# Side-chain swaps in a nanobody against a WYL domain-containing protein

The target was a WYL domain-containing protein from Priestia koreensis.

Target sequence: MKKILQRALESDASVEIIYMDGNGTITQRTIIIHDIHPTYIKALCLMRNQTRVFSISNILAASMTKAKRKLA

Starting nanobody, numbered sequentially along the chain: QVQLVESGGGVVQPGRSLRLSCAASGSISSLLDIGWYRQAPGKQRELVASIYMPTDQKNYADSVKGRFTISRDNSKNTMYLQMNSLKPEDTAVYYCYALEVYRSGDYYEYGPDYWGQGTQVTVSS

Predicted complex (target, then binder):
């Protein structure tokens, strides 16, 4: 998990995550990672256009989005 | 805005103990992450210990596990780092760190990072 998040941070790539919130609701979100801490990440949530904290233990899956939005 | 003030640094012999304090302006119970970082000369700042407040999970660098203990006293808006069995490699400037967050619906929006001014810890043989 942290390896793919770190790779996305270093490549400035967006990530699709499956996230479980505090109520147990599972959602899919597209984020741009700004910083990685031991238990959480700081990221821009593209749907809300807001900077947000995501708990790493609640990230159920992560997949780097291909860099369609960035020049290769 | 949160202000953080460290104290308790000094010069000690190897094997001795120090206790660092970090007083915050405002309640530390509203912070998402609180902790201690350190920076030795010529090295990058590294995490020493932290508390993830929603679950009270404590994290330690491998180099300090079993020797350092992070704690907090919400009534005094203060966190502490108890440093036992100090080694010369623990010599660094120690910084208090905090991340403030704001609840927005089902998630936290993060604010700016806050850093203290640093306190020097020197462990000399």
């Amino acid at each position: 998990m942290k390896k793919i998040l770190q790779r996305a941070l270093e490549s400035d790539a967006s990530v699709e995550i499956i996230y479980m919130d505090g109520n147990g609701t599972i959602t899919q979100r597209t984020i741009i990672i700004h910083d990685i801490h031991p238990t959480y990440i700081k990221a821009l949530c593209l749907m809300r256009n807001q900077t947000r904290v995501f708990s790493i233990s609640n990230i159920l899956a992560a997949s780097m989005t291909k860099a369609k939005r960035k020049l290769a | 805005q949160v202000q953080l003030v460290e104290s308790g640094g000094g010069v000690v012999q190897p094997g001795r103990s120090l206790r660092l304090s970090c007083a915050a302006s405002g309640s530390i119970s509203s912070l998402l992450d609180i902790g201690w970082y350190r920076q030795a000369p010529g090295k990058q700042r590294e995490l020493v210990a932290s508390i993830y407040m929603p679950t009270d999970q404590k994290n330690y660098a491998d180099s300090v596990k079993g020797r350092f203990t992070i704690s907090r006293d919400n009534s005094k808006n203060t966190m502490y780092l108890q440093m036992n069995s100090l080694k010369p490699e623990d010599t660094a400037v120690y910084y208090c760190y905090a991340l403030e967050v704001y609840r927005s619906g089902d998630y936290y929006e993060y604010g700016p990072d806050y850093w203290g001014q640093g306190t020097q810890v020197t462990v000399s043989s």

All structures and binding effects here were predicted by computation, and none was measured.

## The loops around target Tyr40 and Lys42

The first candidate, Y52Q+Y108E, was predicted to bind worse than the starting design. Binder Tyr52 in CDR2 had rested against target Thr39 and Tyr40, while Tyr108 in CDR3 had formed a backbone-to-backbone hydrogen bond with target Val53. The candidate could not be placed reliably, so its contacts were unknown, and neither swap could be singled out.

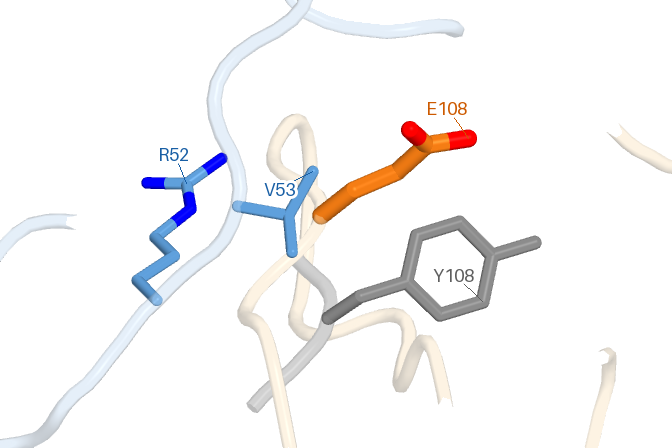
Y108E laid onto the earlier pose near target Arg52 and Val53, with the old side chain gray, the new one orange and target residues blue. Each close-up shows one of several predicted models, with close polar atoms joined by dashes; the description keeps to bonds found in a majority of the models.

Y52F alone also gave worse predicted binding. Phenylalanine retained the ring that had met target Thr39 and Tyr40, yet the binding geometry became uncertain. The hydroxyl may therefore have mattered, although it had no identified hydrogen bond to the target.

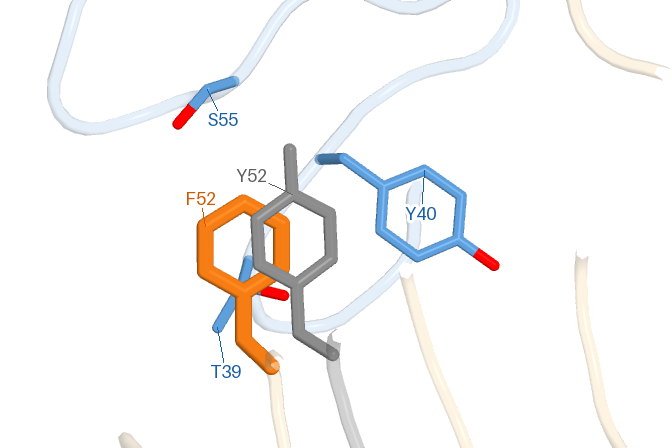
Y52F beside target Thr39, Tyr40 and Ser55.

With D113N in CDR3, the nanobody was predicted to bind worse. Binder Asp113 had formed a salt bridge with target Lys42. Asparagine is similar in size but neutral, and the lack of a dependable model suggested that the charge was important.

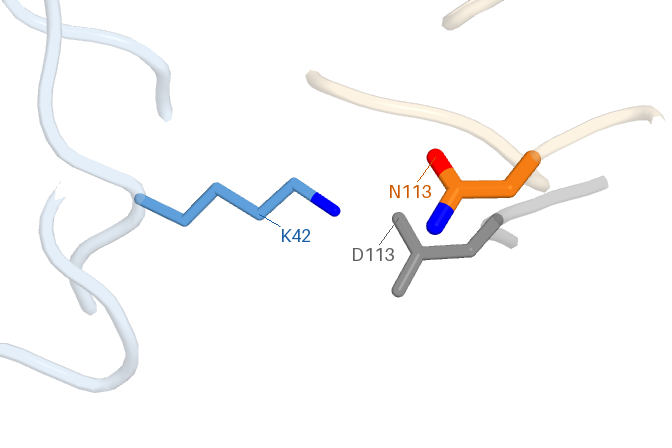
D113N near target Lys42.

L99Y, also in CDR3, worsened predicted binding. Binder Leu99 had nestled against target Tyr40 and Lys42. No clear arrangement emerged with tyrosine, whose rigid ring may have fitted this space poorly.

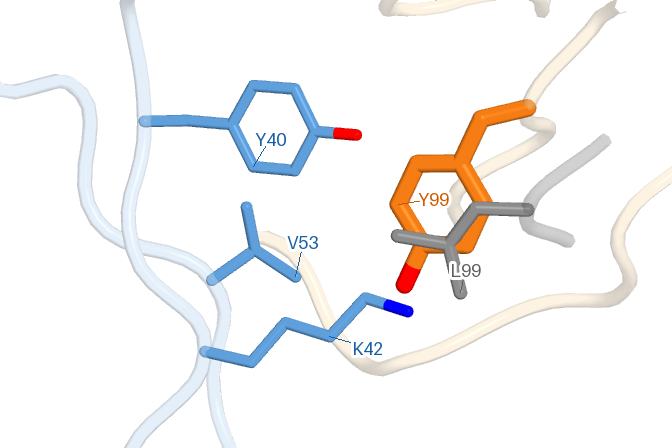
L99Y among target Tyr40, Lys42 and Val53.

The pair Y52L+Y110N was likewise expected to bind worse. Binder Tyr110 in CDR3 had hydrogen-bonded to target His34 and lain against Lys42, Thr51, Arg52 and Val53. Removing both rings plausibly cost much contact surface, but the unresolved complex did not show which loss mattered more.

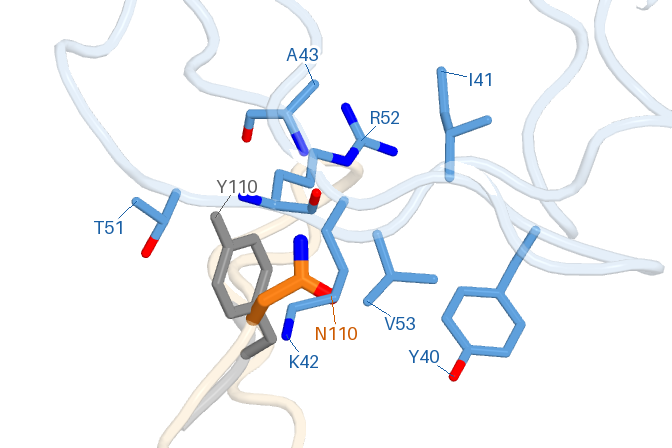
Y110N laid onto the earlier pose near target Lys42, Thr51, Arg52 and Val53.

For L32R in CDR1, the prediction was again worse binding. Binder Leu32 had contacted target Tyr40 and Val53, a largely nonpolar patch that probably suited a flexible, charged side chain less well. Arginine's own position could not be established.

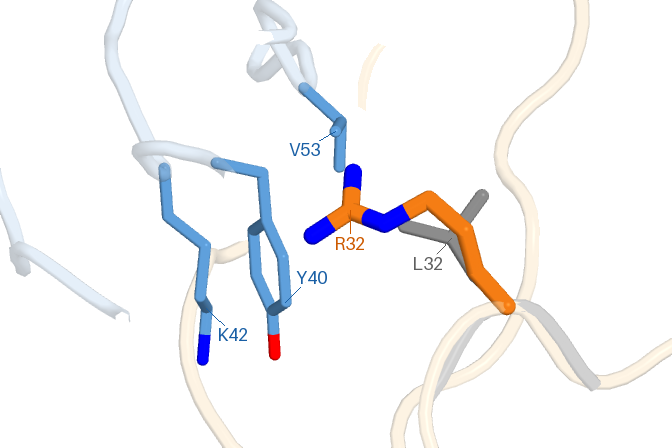
L32R laid onto the earlier pose beside target Tyr40, Lys42 and Val53.

## CDR3 along the target strand bearing Arg52

Y107D+E109N left predicted binding about the same. Binder Tyr107 had hydrogen-bonded to target Gln50 and leaned on Arg52. Asp107 kept the Arg52 contact and formed salt bridges with target Arg29 and Arg52, but lost the hydrogen bond and sat near the like-charged target Asp21. Binder Asn109, like Glu109 before it, only grazed the target. Gains and losses may have cancelled, and the starting design remained the incumbent.

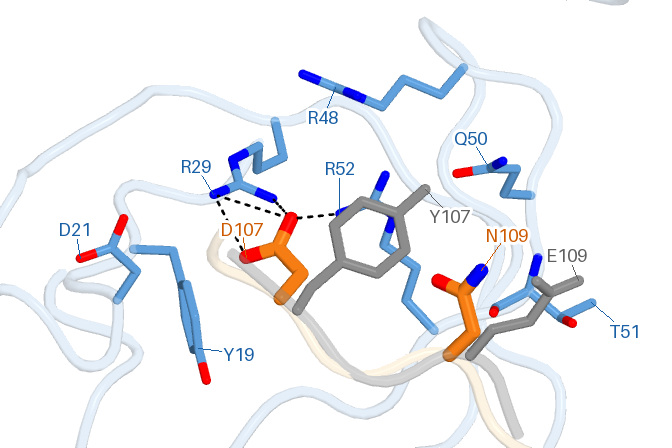
Y107D+E109N near target Asp21, Arg29, Gln50 and Arg52.

The Y110F candidate was predicted to bind worse and could not be positioned with confidence. The swap removed only a hydroxyl, which pointed to the hydrogen bond between binder Tyr110 and target His34 as a contact that the ring alone could not replace.

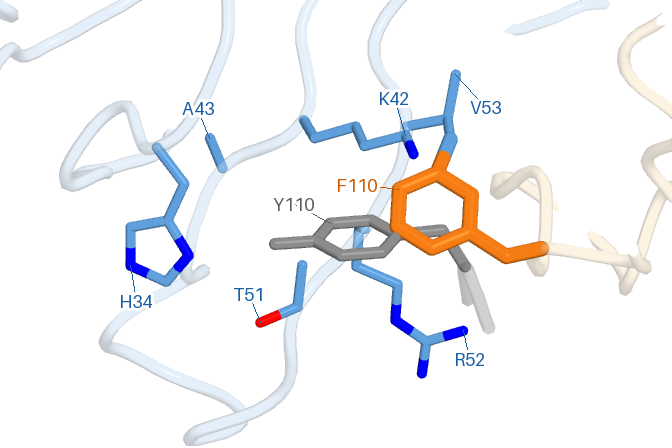
Y110F among target His34, Lys42, Thr51, Arg52 and Val53.

Y107F+E109D was predicted to bind better and became the incumbent. Binder Phe107 gave up the hydrogen bond to target Gln50 but spread its contacts over Tyr19, Arg29, Arg52 and Phe54, where aromatic rings and arginine side chains offer flat surfaces. The shorter binder Asp109 formed a salt bridge with target Arg52, which Glu109 had merely brushed. Binder Asp106 also gained a hydrogen bond to target Asn23. Either swap, or both, could have supplied the benefit.

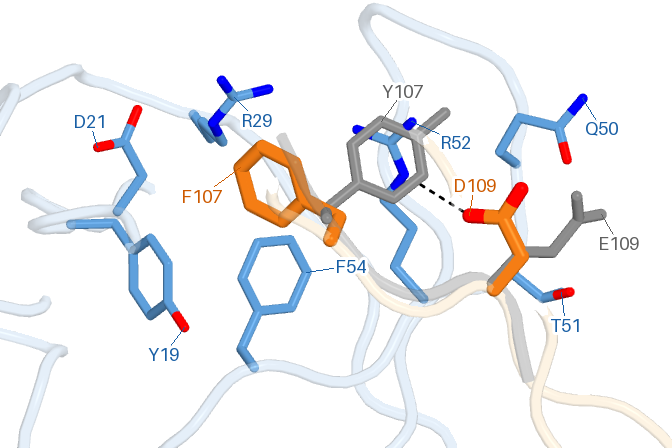
Y107F+E109D beside target Tyr19, Arg29, Arg52 and Phe54.

## The surface around target Thr39, Tyr40 and Val53

With L32Y, the nanobody was predicted to bind far better, and this swap was also carried forward. Binder Tyr32 met the same target residues as leucine had, Tyr40 and Val53, and binder Val101 newly reached Val53. A broad ring may have covered the patch more fully, although the small change in contacts did not account for the size of the gain.

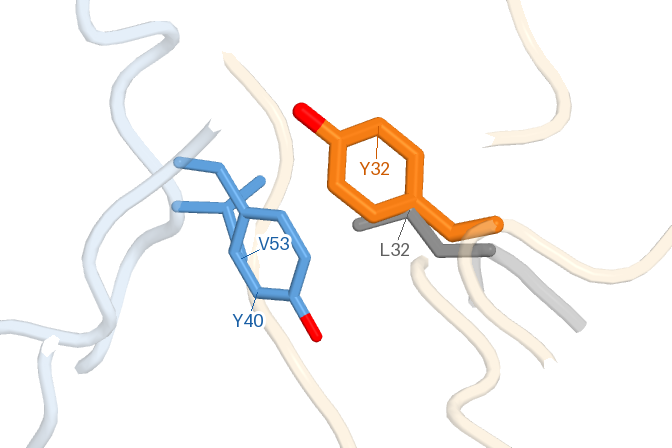
L32Y against target Tyr40 and Val53.

Y32N+L99V made predicted binding far worse than the incumbent's. Binder Tyr32 and Leu99 had both pressed against target Tyr40, and both replacements were smaller. Lost nonpolar contact was a plausible cause, but no trustworthy placement was obtained and the two effects were inseparable.

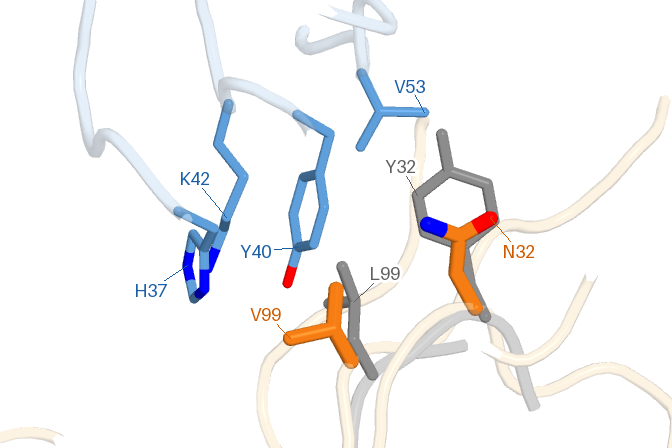
Y32N+L99V laid onto the earlier pose near target Tyr40, Lys42 and Val53.

Far worse binding was also computed for D33S+L99S. Binder Asp33 in CDR1 had touched and hydrogen-bonded to target Tyr40, which Leu99 also contacted. Two short serines may have been unable to maintain those interactions, though the model was too uncertain to show this or to apportion the loss.

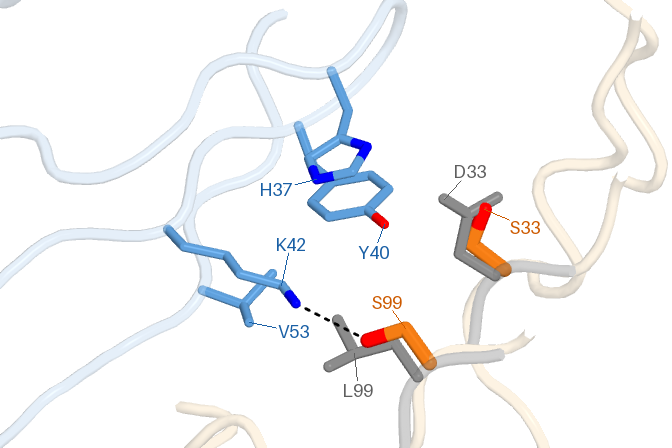
D33S+L99S near target His37, Tyr40 and Lys42.

The Y52L+D113T candidate was expected to bind far worse and yielded no reliable complex. It removed both the ring beside target Thr39 and Tyr40 and the charge paired with target Lys42. This agreed with the earlier single swaps at these binder positions, without isolating either change.

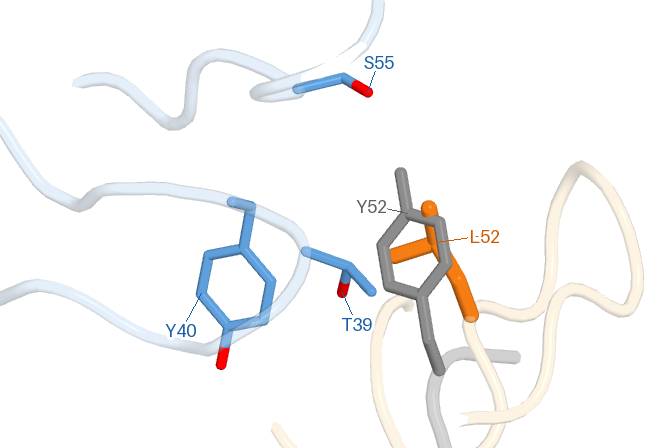
Y52L beside target Thr39, Tyr40 and Ser55.

Q57V in CDR2 made little difference to predicted binding and was not kept. Binder Gln57 had rested on target Thr39, whereas valine only skimmed it, suggesting that this contact contributed little.

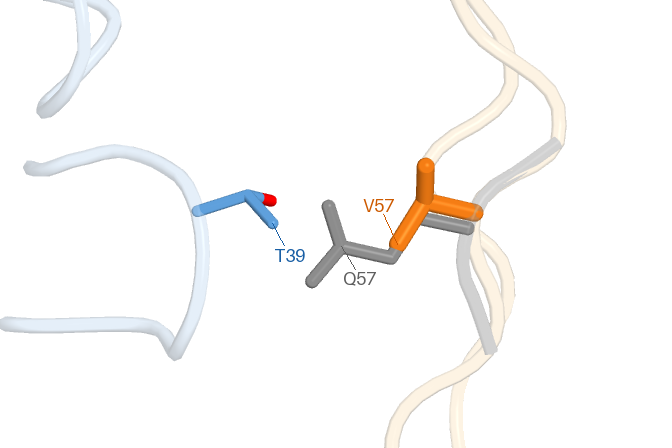
Q57V next to target Thr39.

For Y52W, predicted binding was far worse. Tryptophan offered a larger ring to target Thr39 and Tyr40, but its placement remained unresolved. Since phenylalanine had also fared worse, the site seemed to favor tyrosine's particular shape and hydroxyl over aromatic character in general.

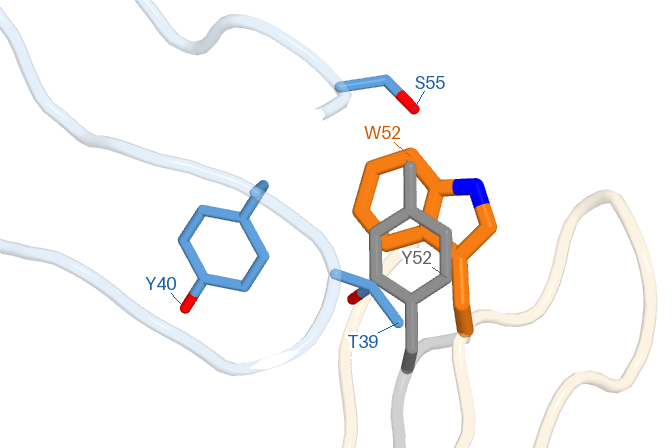
Y52W beside target Thr39, Tyr40 and Ser55.

## The target turn from Asp21 to Asn23

D106G in CDR3 was predicted to bind better and was adopted. Binder Asp106 had hydrogen-bonded to target Asn23 but also pressed against the like-charged Asp21. Glycine gave up both contacts and formed a backbone hydrogen bond with target Gly22. Binder Phe107 additionally reached target Thr27, and Asp109 reached Gln50. Relief of repulsion and greater backbone freedom probably let the loop settle closer.

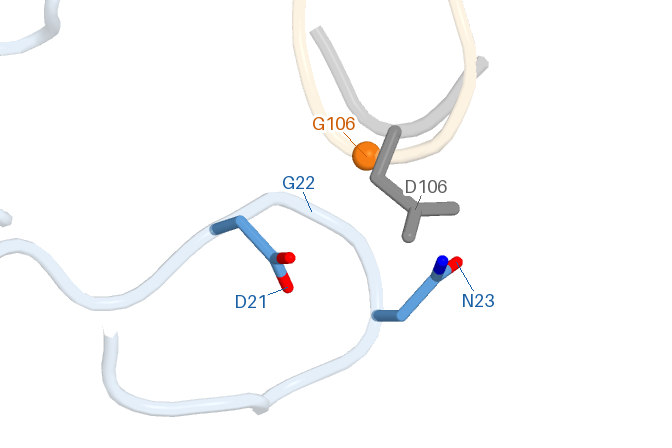
D106G at target Asp21, Gly22 and Asn23.

## The complete interface

The best design carried L32Y+D106G+Y107F+E109D. It was predicted to bind far better than the starting nanobody, with moderate confidence in the modelled interface.

Final sequence: QVQLVESGGGVVQPGRSLRLSCAASGSISSLYDIGWYRQAPGKQRELVASIYMPTDQKNYADSVKGRFTISRDNSKNTMYLQMNSLKPEDTAVYYCYALEVYRSGGFYDYGPDYWGQGTQVTVSS

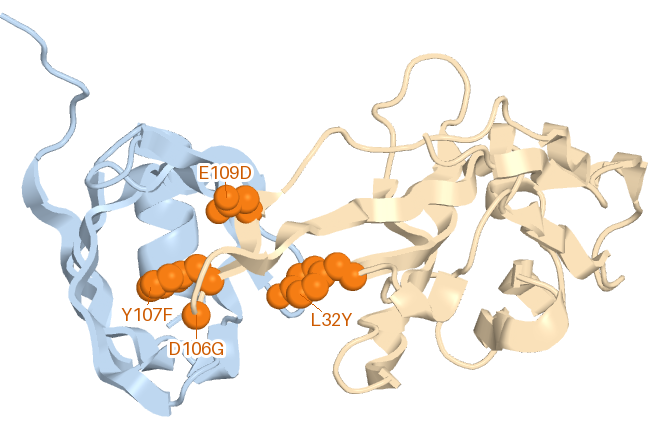
The whole final complex, with the target pale blue, the binder pale orange and side chains that differ from the start as orange spheres.

Around target Tyr40, the predictions favored tyrosine at binder positions 32 and 52, leucine at 99 and a hydrogen-bonding aspartate at 33, though the last was changed only in a pair. Target Lys42 called for the negative charge of binder Asp113, and target His34 for the hydroxyl of binder Tyr110.

Along CDR3, the favored combination placed binder Phe107 against target Tyr19, Arg29, Arg52 and Phe54, with Asp109 paired to target Arg52. Binder Gly106, Tyr108 and Tyr110 made backbone hydrogen bonds with target Gly22, Val53 and Thr51, respectively. Binder position 57 appeared more tolerant, on the evidence of one swap.

The predictions disfavored arginine at binder position 32, tyrosine at 99, an acid at 106 beside target Asp21, and every replacement tried at 52, 110 or 113. Pairs of swaps that shrank the side chains around target Tyr40 also fared poorly.